Sequence changes in a minibinder against a probable Fe(2+)-trafficking protein

The target is a probable Fe(2+)-trafficking protein, or possibly one domain of it.

Target sequence: MTRTVLCRKYKEELPGLERPPYPGAKGEDIYNHVSQQAWGDWQKHQTLLINERRLNMMNAEDRKFLQGEMDKYLSGEEYAKADGYVPPAE

Starting binder sequence: GNLERRRKRIIERLAQLIAFFAFLRRLSFDRERTEKLVRILERIIRKLRNADDEDELDSVQRDIREFTKNLFQDYLSIEQAREERRRRRRRQ

The predicted pose of the binder on its target:
């Protein structure tokens, strides 16, 4: 019943999200390539980062930091997956 | 005491979050979304004001963290839309 995706982070077919977590190309990328498990794990990690780093969302550098950490956490490869994802050859 | 020091730190975090909410509203206004978020924020403020022990403050902090994550998702959506518009303008 649950749709699956080839999860970019864990490199296996896992249950996917029911809808994109937010609109736009990045939201669609997550919907197509990030499992429920990976997204949930990011949510926990995001909470930890905000709390431990005392991030102030009014600070542009803190917003950039958190966005960068999200991209790295959810990506299998830092650079190759930044723009429209092309899976590596098996 | 220790409880009141903790409450003061939480108030400071909440003030930062309120400022971020106002900032996002200036960037992209959605009446329904704004009204929903204002109701959640008002609930958090009331919980913080009425918190009488560490467990209640823990609950307020969890609510603040969840609200922060929701606002950050809004920020990402707004930034994505603005980037899309800049790309279209450069092509034209």
């Amino acid at each position: 019943m649950t749709r699956t995706v080839l999860c970019r982070k864990y490199k296996e077919e896992l249950p996917g999200l029911e809808r994109p977590p937010y609109p736009g190309a990045k939201g669609e990328d997550i919907y197509n390539h990030v499992s429920q498990q990976a997204w949930g794990d990011w949510q926990k990690h995001q909470t930890l980062l905000i709390n431990e780093r005392r991030l102030n969302m009014m600070n542009a550098e803190d917003r950039k930091f958190l966005q960068g950490e999200m991209d790295k956490y959810l990506s299998g490869e830092e650079y190759a997956k930044a723009d429209g994802y092309v899976p590596p050859a098996e | 005491g220790n409880l009141e020091r903790r409450r003061k730190r939480i108030i400071e975090r909440l003030a930062q979050l309120i400022a971020f909410f106002a900032f996002l509203r200036r960037l992209s206004f959605d009446r329904e979304r704004t009204e929903k978020l204002v109701r959640i924020l008002e609930r958090i403020i009331r919980k913080l004001r009425n918190a009488d022990d560490e467990d209640e403050l823990d609950s307020v902090q969890r609510d603040i963290r969840e609200f922060t994550k929701n606002l950050f998702q809004d920020y990402l959506s707004i930034e994505q839309a603005r980037e899309e518009r800049r790309r279209r303008r450069r092509r034209q």

All structures and effects described here come from a structural model and have not been verified by experiment.

The first variant is F23E+Y75W, with the starting binder as the reference. Binder Phe23, in helix 1, lies against target Met58 and Arg63, and Tyr75, in helix 3, also meets Arg63. Predicted affinity is essentially unchanged, and the reference stays. The binder shifts on the target: Glu23 has no stable partner, while Trp75 keeps the Arg63 contact and hydrogen-bonds to the Met57 backbone. Losses and gains may be cancelling.

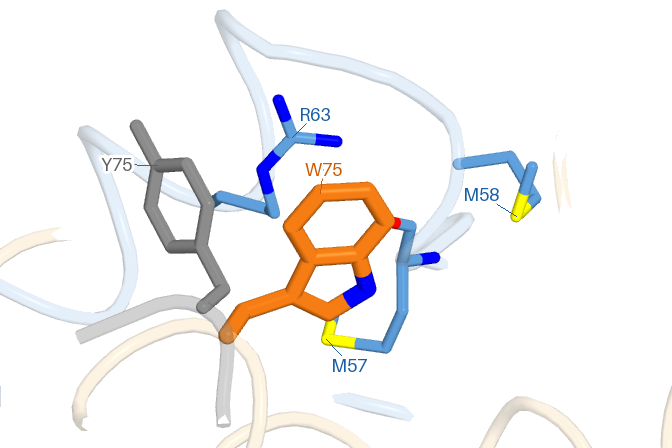
Y75W beside target Met57, Met58 and Arg63, with the old side chain gray, the new one orange and target residues blue. Here and below, any dashes link polar atoms that lie close in one sampled model; the text counts only contacts that most of the models share.

R13D changes a helix 1 arginine that hydrogen-bonds to the backbone of target Leu55. Predicted affinity decreases sharply, and the change is dropped. The model cannot place this binder reliably. Aspartate is short and a poor helix former, which may matter more than the missing bond.

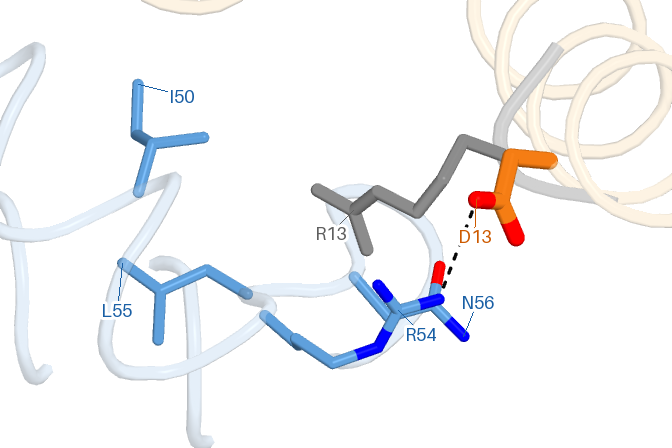
R13D with target Ile50, Arg54, Leu55 and Asn56.

F20V replaces a helix 1 ring that rests against target Met57, Met58 and Arg63. By the model, the variant is far less likely to bind and is set aside. No dependable complex emerges. Valine is hydrophobic too, but is probably too small to span the methionines and the arginine.

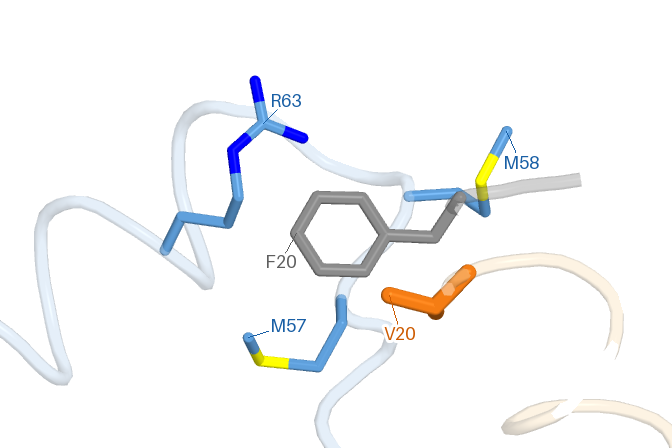
F20V with target Met57, Met58 and Arg63.

F20M+F72L changes the same Phe20 along with Phe72 in helix 3, which contacts target Arg63, Leu66 and Gln67. Predicted affinity is much lower, so neither change is kept. The binding position is uncertain. Aliphatic side chains may be poor substitutes for the flat rings around target Arg63, though the two effects cannot be separated.

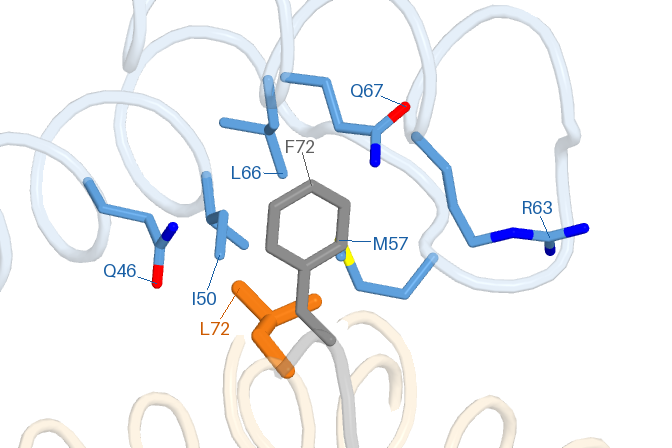
F72L with target Gln46, Ile50, Met57, Arg63, Leu66 and Gln67.

F20I+F23P alters neighboring turns of helix 1, where both phenylalanines touch target Met58 and Arg63. The model rates binding as far less likely, and the reference stands. Again there is no trustworthy placement. Both rings are gone, and proline, lacking a backbone NH, may also bend the helix.

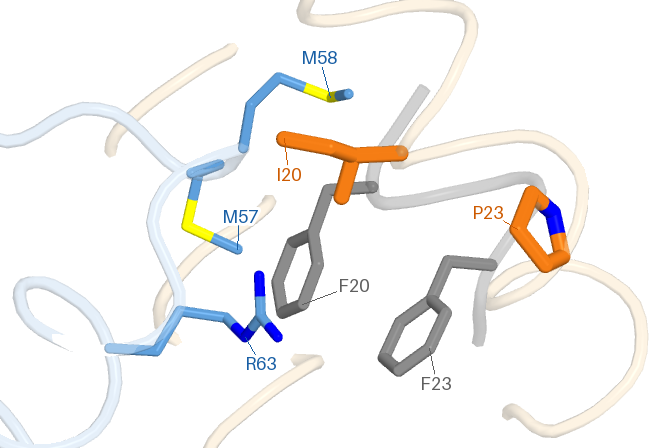
F20I+F23P with target Met57, Met58 and Arg63.

Q61M+Q80E makes two changes in helix 3. Gln61 has no lasting contact with the target, and Gln80 lies against target Gly24. Predicted affinity increases greatly, and this variant becomes the reference.

Glu80 now touches target Gly24 and Ala25 and hydrogen-bonds to the backbone of Ala25 and Lys26. These residues begin a helix, where exposed NH groups and a partial positive charge suit a carboxylate. Binder Gln73 also gains target Tyr22, while Thr68 loses Ile50. Met61 makes no stable contact, so Glu80 is the likelier cause, but neither change is tested alone.

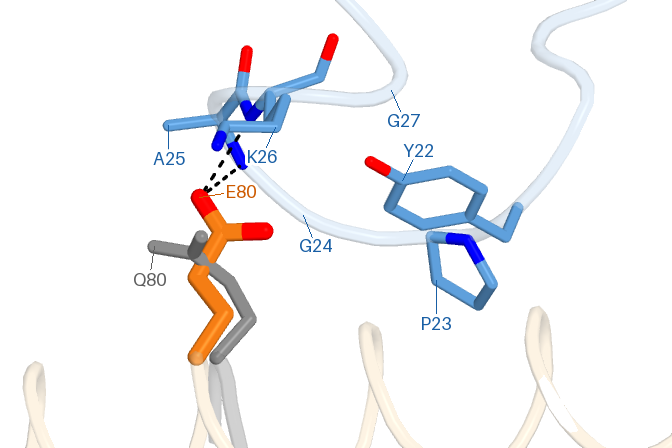
Q80E with the target stretch from Tyr22 to Gly27.

I64V shortens a helix 3 residue that has no consistent target partner. Predicted affinity decreases, and isoleucine is retained. Val64 has no partner either, and binder Thr68 regains target Ile50, so the contacts do not explain the result. The smaller side chain may support the binder's own fold less well.

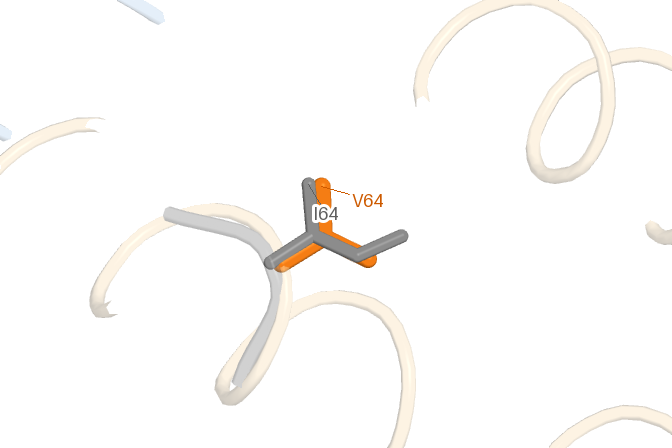
I64V, with no target residue close enough to be drawn.

In K69N+Y75W, the original Lys69 of helix 3 hydrogen-bonds to the backbone of target Gln43 and to Thr47 while lying along Gln46. Binder Tyr75 touches target Arg63. This variant is less likely to bind, by the model, and is not carried forward.

Asn69 hydrogen-bonds to target Gln43 and Gln46 but does not reach Thr47. Trp75 meets target Arg63, Lys64 and Gln67, and binder Gln16 loses Asn56. Since Y75W was part of a neutral variant earlier, the loss of lysine's length and charge is the more plausible cause, though this is unproven.

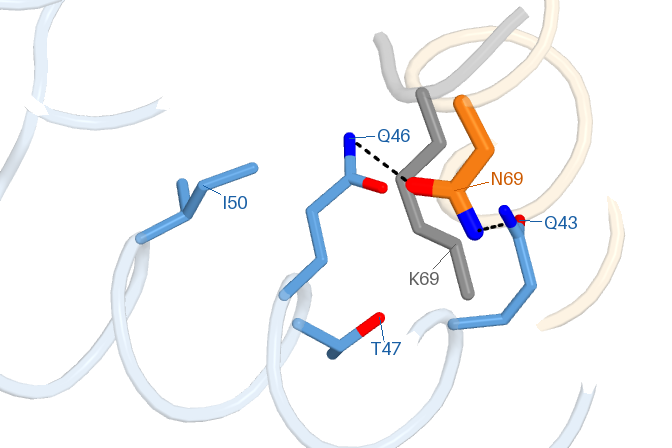
K69N with target Gln43, Gln46, Thr47 and Ile50.

R13H+E80S changes Arg13, bonded to the backbone of target Leu55, and Glu80, bonded to the backbone of Ala25 and Lys26. Predicted affinity falls steeply, and both changes are discarded.

His13 has no stable contact. Ser80 touches target Tyr22 and Pro23 and hydrogen-bonds to the Pro23 backbone, leaving the start of the target helix uncapped. Binder Lys69 also loses its bonds to Gln43 and Thr47. A short, neutral serine probably cannot do glutamate's job, although histidine may share in the loss.

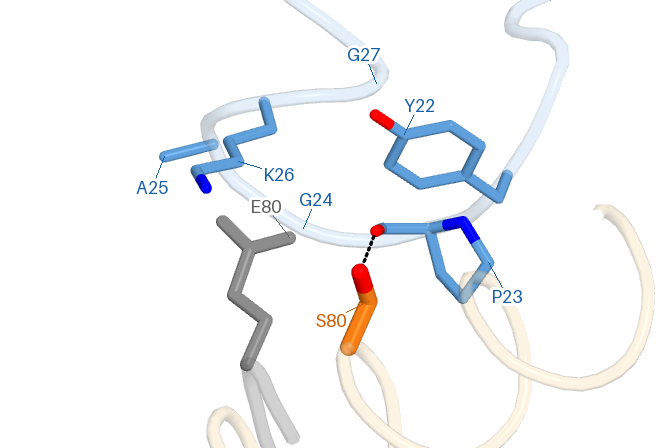
E80S with the target stretch from Tyr22 to Gly27.

T68F enlarges a helix 3 residue that touches target Met57. Predicted affinity is lower, so threonine stays. Phe68 reaches target Gln46, Ile50, Met57 and Leu66, but binder Lys69 loses Gln46 and its bond to the Gln43 backbone, and Gln16 loses Asn56. The ring seems to make room for itself at the expense of existing polar contacts.

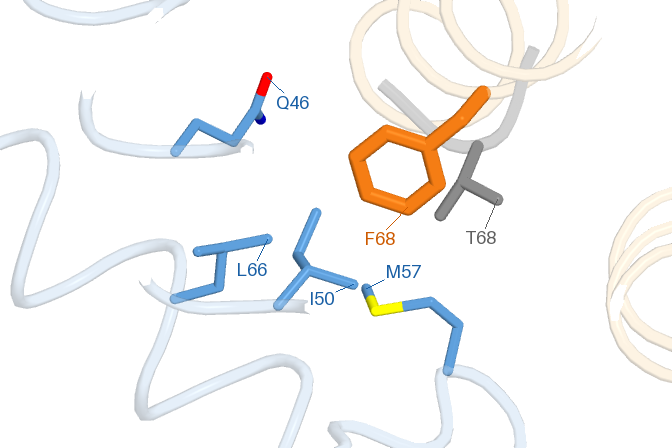
T68F with target Gln46, Ile50, Met57 and Leu66.

Y75I replaces the binder tyrosine lying against target Arg63. The variant is much less likely to bind, by the model, and is dropped. Its position on the target is unresolved. Tyrosine and tryptophan both offer a flat face to the arginine, which branched isoleucine presumably cannot imitate.

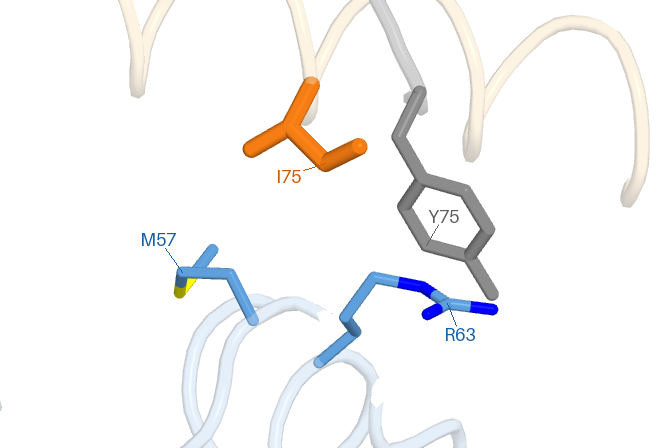
Y75I with target Met57 and Arg63.

F72M changes a binder ring that, in the current reference, sits among target Met57, Arg63, Leu66 and Gln67. A large decrease in predicted affinity follows, and Phe72 is kept. Met72 touches target Gln46 and Met57 but loses Arg63, Leu66 and Gln67, and binder Lys69 loses its hydrogen bonds. A broad, rigid ring appears to fill this site and hold helix 3 in place better than a flexible chain does.

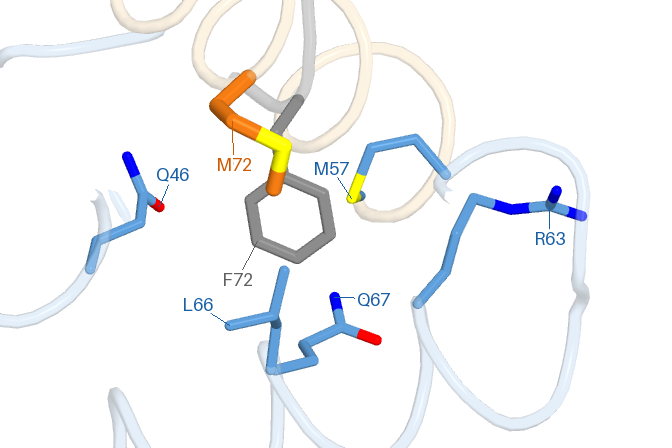
F72M with target Gln46, Met57, Arg63, Leu66 and Gln67.

F72S+E80R changes that same ring together with Glu80, which caps the target helix at Ala25 and Lys26. Predicted affinity is far lower, and the reference is unchanged. The model finds no convincing arrangement. Serine would leave the Phe72 site largely empty, and arginine would bring positive charge to exposed NH groups; either could be enough.

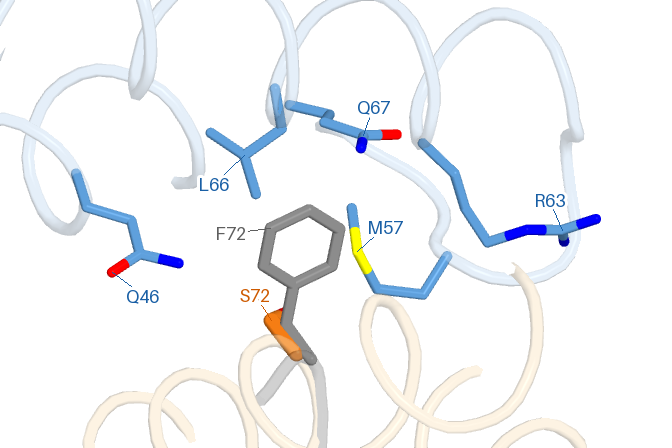
F72S laid onto the earlier design's pose, with target Gln46, Met57, Arg63, Leu66 and Gln67.

Y75Q puts a polar amide in place of the binder tyrosine next to target Arg63. By the model, binding becomes far less likely, so tyrosine remains. No reliable complex is predicted. With both isoleucine and glutamine faring poorly, aromatic character seems to matter here more than hydrophobicity or hydrogen bonding alone.

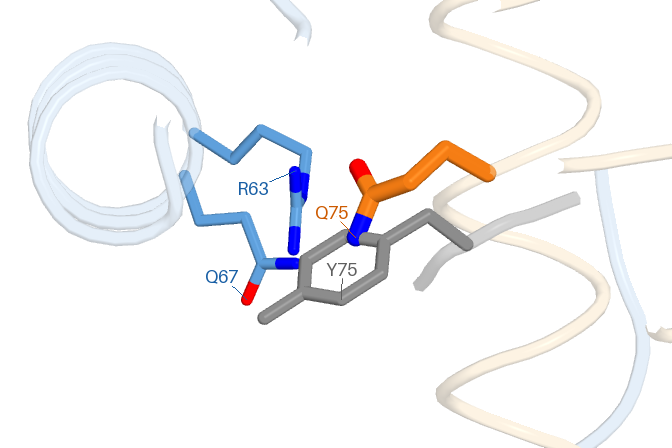
Y75Q with target Arg63 and Gln67.

R13E reverses the charge of the binder arginine that hydrogen-bonds to the backbone of target Leu55. Predicted affinity increases, and this variant is the new reference.

Glu13 has no steady contact, while binder Arg65 gains target Ile50. The bond to Leu55 thus appears dispensable. Negative charge near target Arg54 might help, but cannot be the whole reason, because aspartate did much worse. Glutamate's greater length and helix preference could account for the difference, although aspartate was tried before Q61M+Q80E was in place.

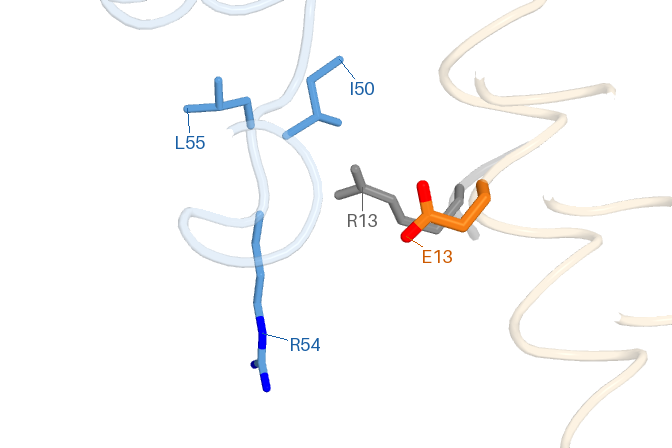
R13E with target Ile50, Arg54 and Leu55.

L17F enlarges a helix 1 leucine that has no persistent target contact. Predicted affinity decreases substantially, and the change is not kept. Phe17 reaches target Arg63, but the binder adopts a different pose. The added bulk may disturb the arrangement of rings already around that arginine.

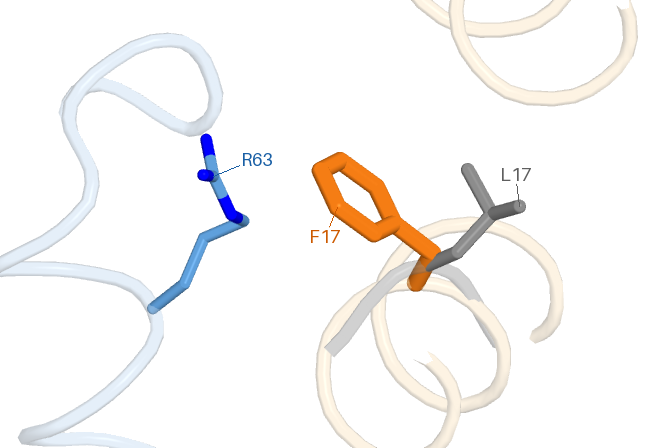
L17F beside target Arg63, with the old binder laid onto the new pose.

T68S removes a methyl group from binder Thr68, which now only grazes target Ile50 and Met57. Predicted affinity is lower, and the reference stays. Ser68 is just as marginal, and binder Lys69 gains a contact with Gln43, so the contacts give no clear explanation. As phenylalanine also lost ground, threonine may be near the preferred size.

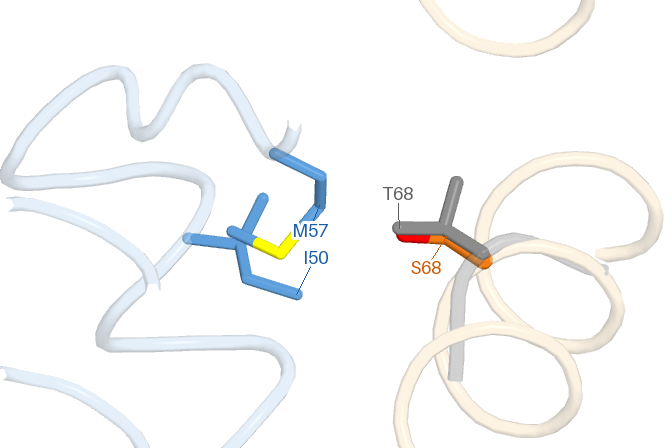
T68S with target Ile50 and Met57.

The best design overall carries R13E+Q61M+Q80E. Its predicted affinity is much higher than that of the starting binder, and the model is confident in its interface.

Final binder sequence: GNLERRRKRIIEELAQLIAFFAFLRRLSFDRERTEKLVRILERIIRKLRNADDEDELDSVMRDIREFTKNLFQDYLSIEEAREERRRRRRRQ

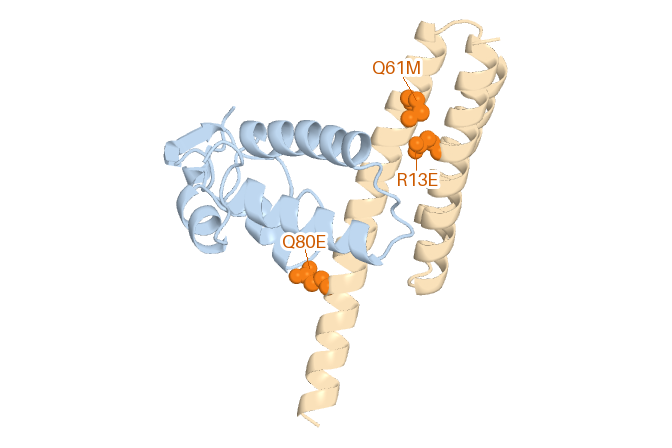
The whole final complex, with the target pale blue, the binder pale orange and the side chains that differ from the start as orange spheres.

For this target, the predictions favor aromatic rings at binder positions 20, 72 and 75, gathered around target Arg63 and the nearby Met57, Met58 and Leu66. Phenylalanine is preferred at 20 and 72. Tyrosine suits 75, where tryptophan may be tolerated. Every variant with a non-aromatic residue at any of these positions has much lower predicted affinity. Phe23 adds to the patch but seems less essential.

Along helix 3, the predictions favor a long, positive lysine at 69 for target Gln43, Gln46 and Thr47, and a glutamate at 80 to cap the helix at Ala25 and Lys26, though both are inferred from paired changes. Binder Arg65, Gln73, Leu76 and Ser77 also carry the modelled interface but are never varied. Arg65 meets target Thr47, Ile50 and Asn51, and the others gather at the loop from Pro21 to Pro23, with Leu76 also reaching Gln67 and Met70.

At the edges, the model prefers glutamate at 13, isoleucine at 64 and threonine at 68. It disfavors aspartate at 13, probably proline within helix 1, and added rings at 17 or 68, where new contacts come with a changed pose or the loss of existing interactions.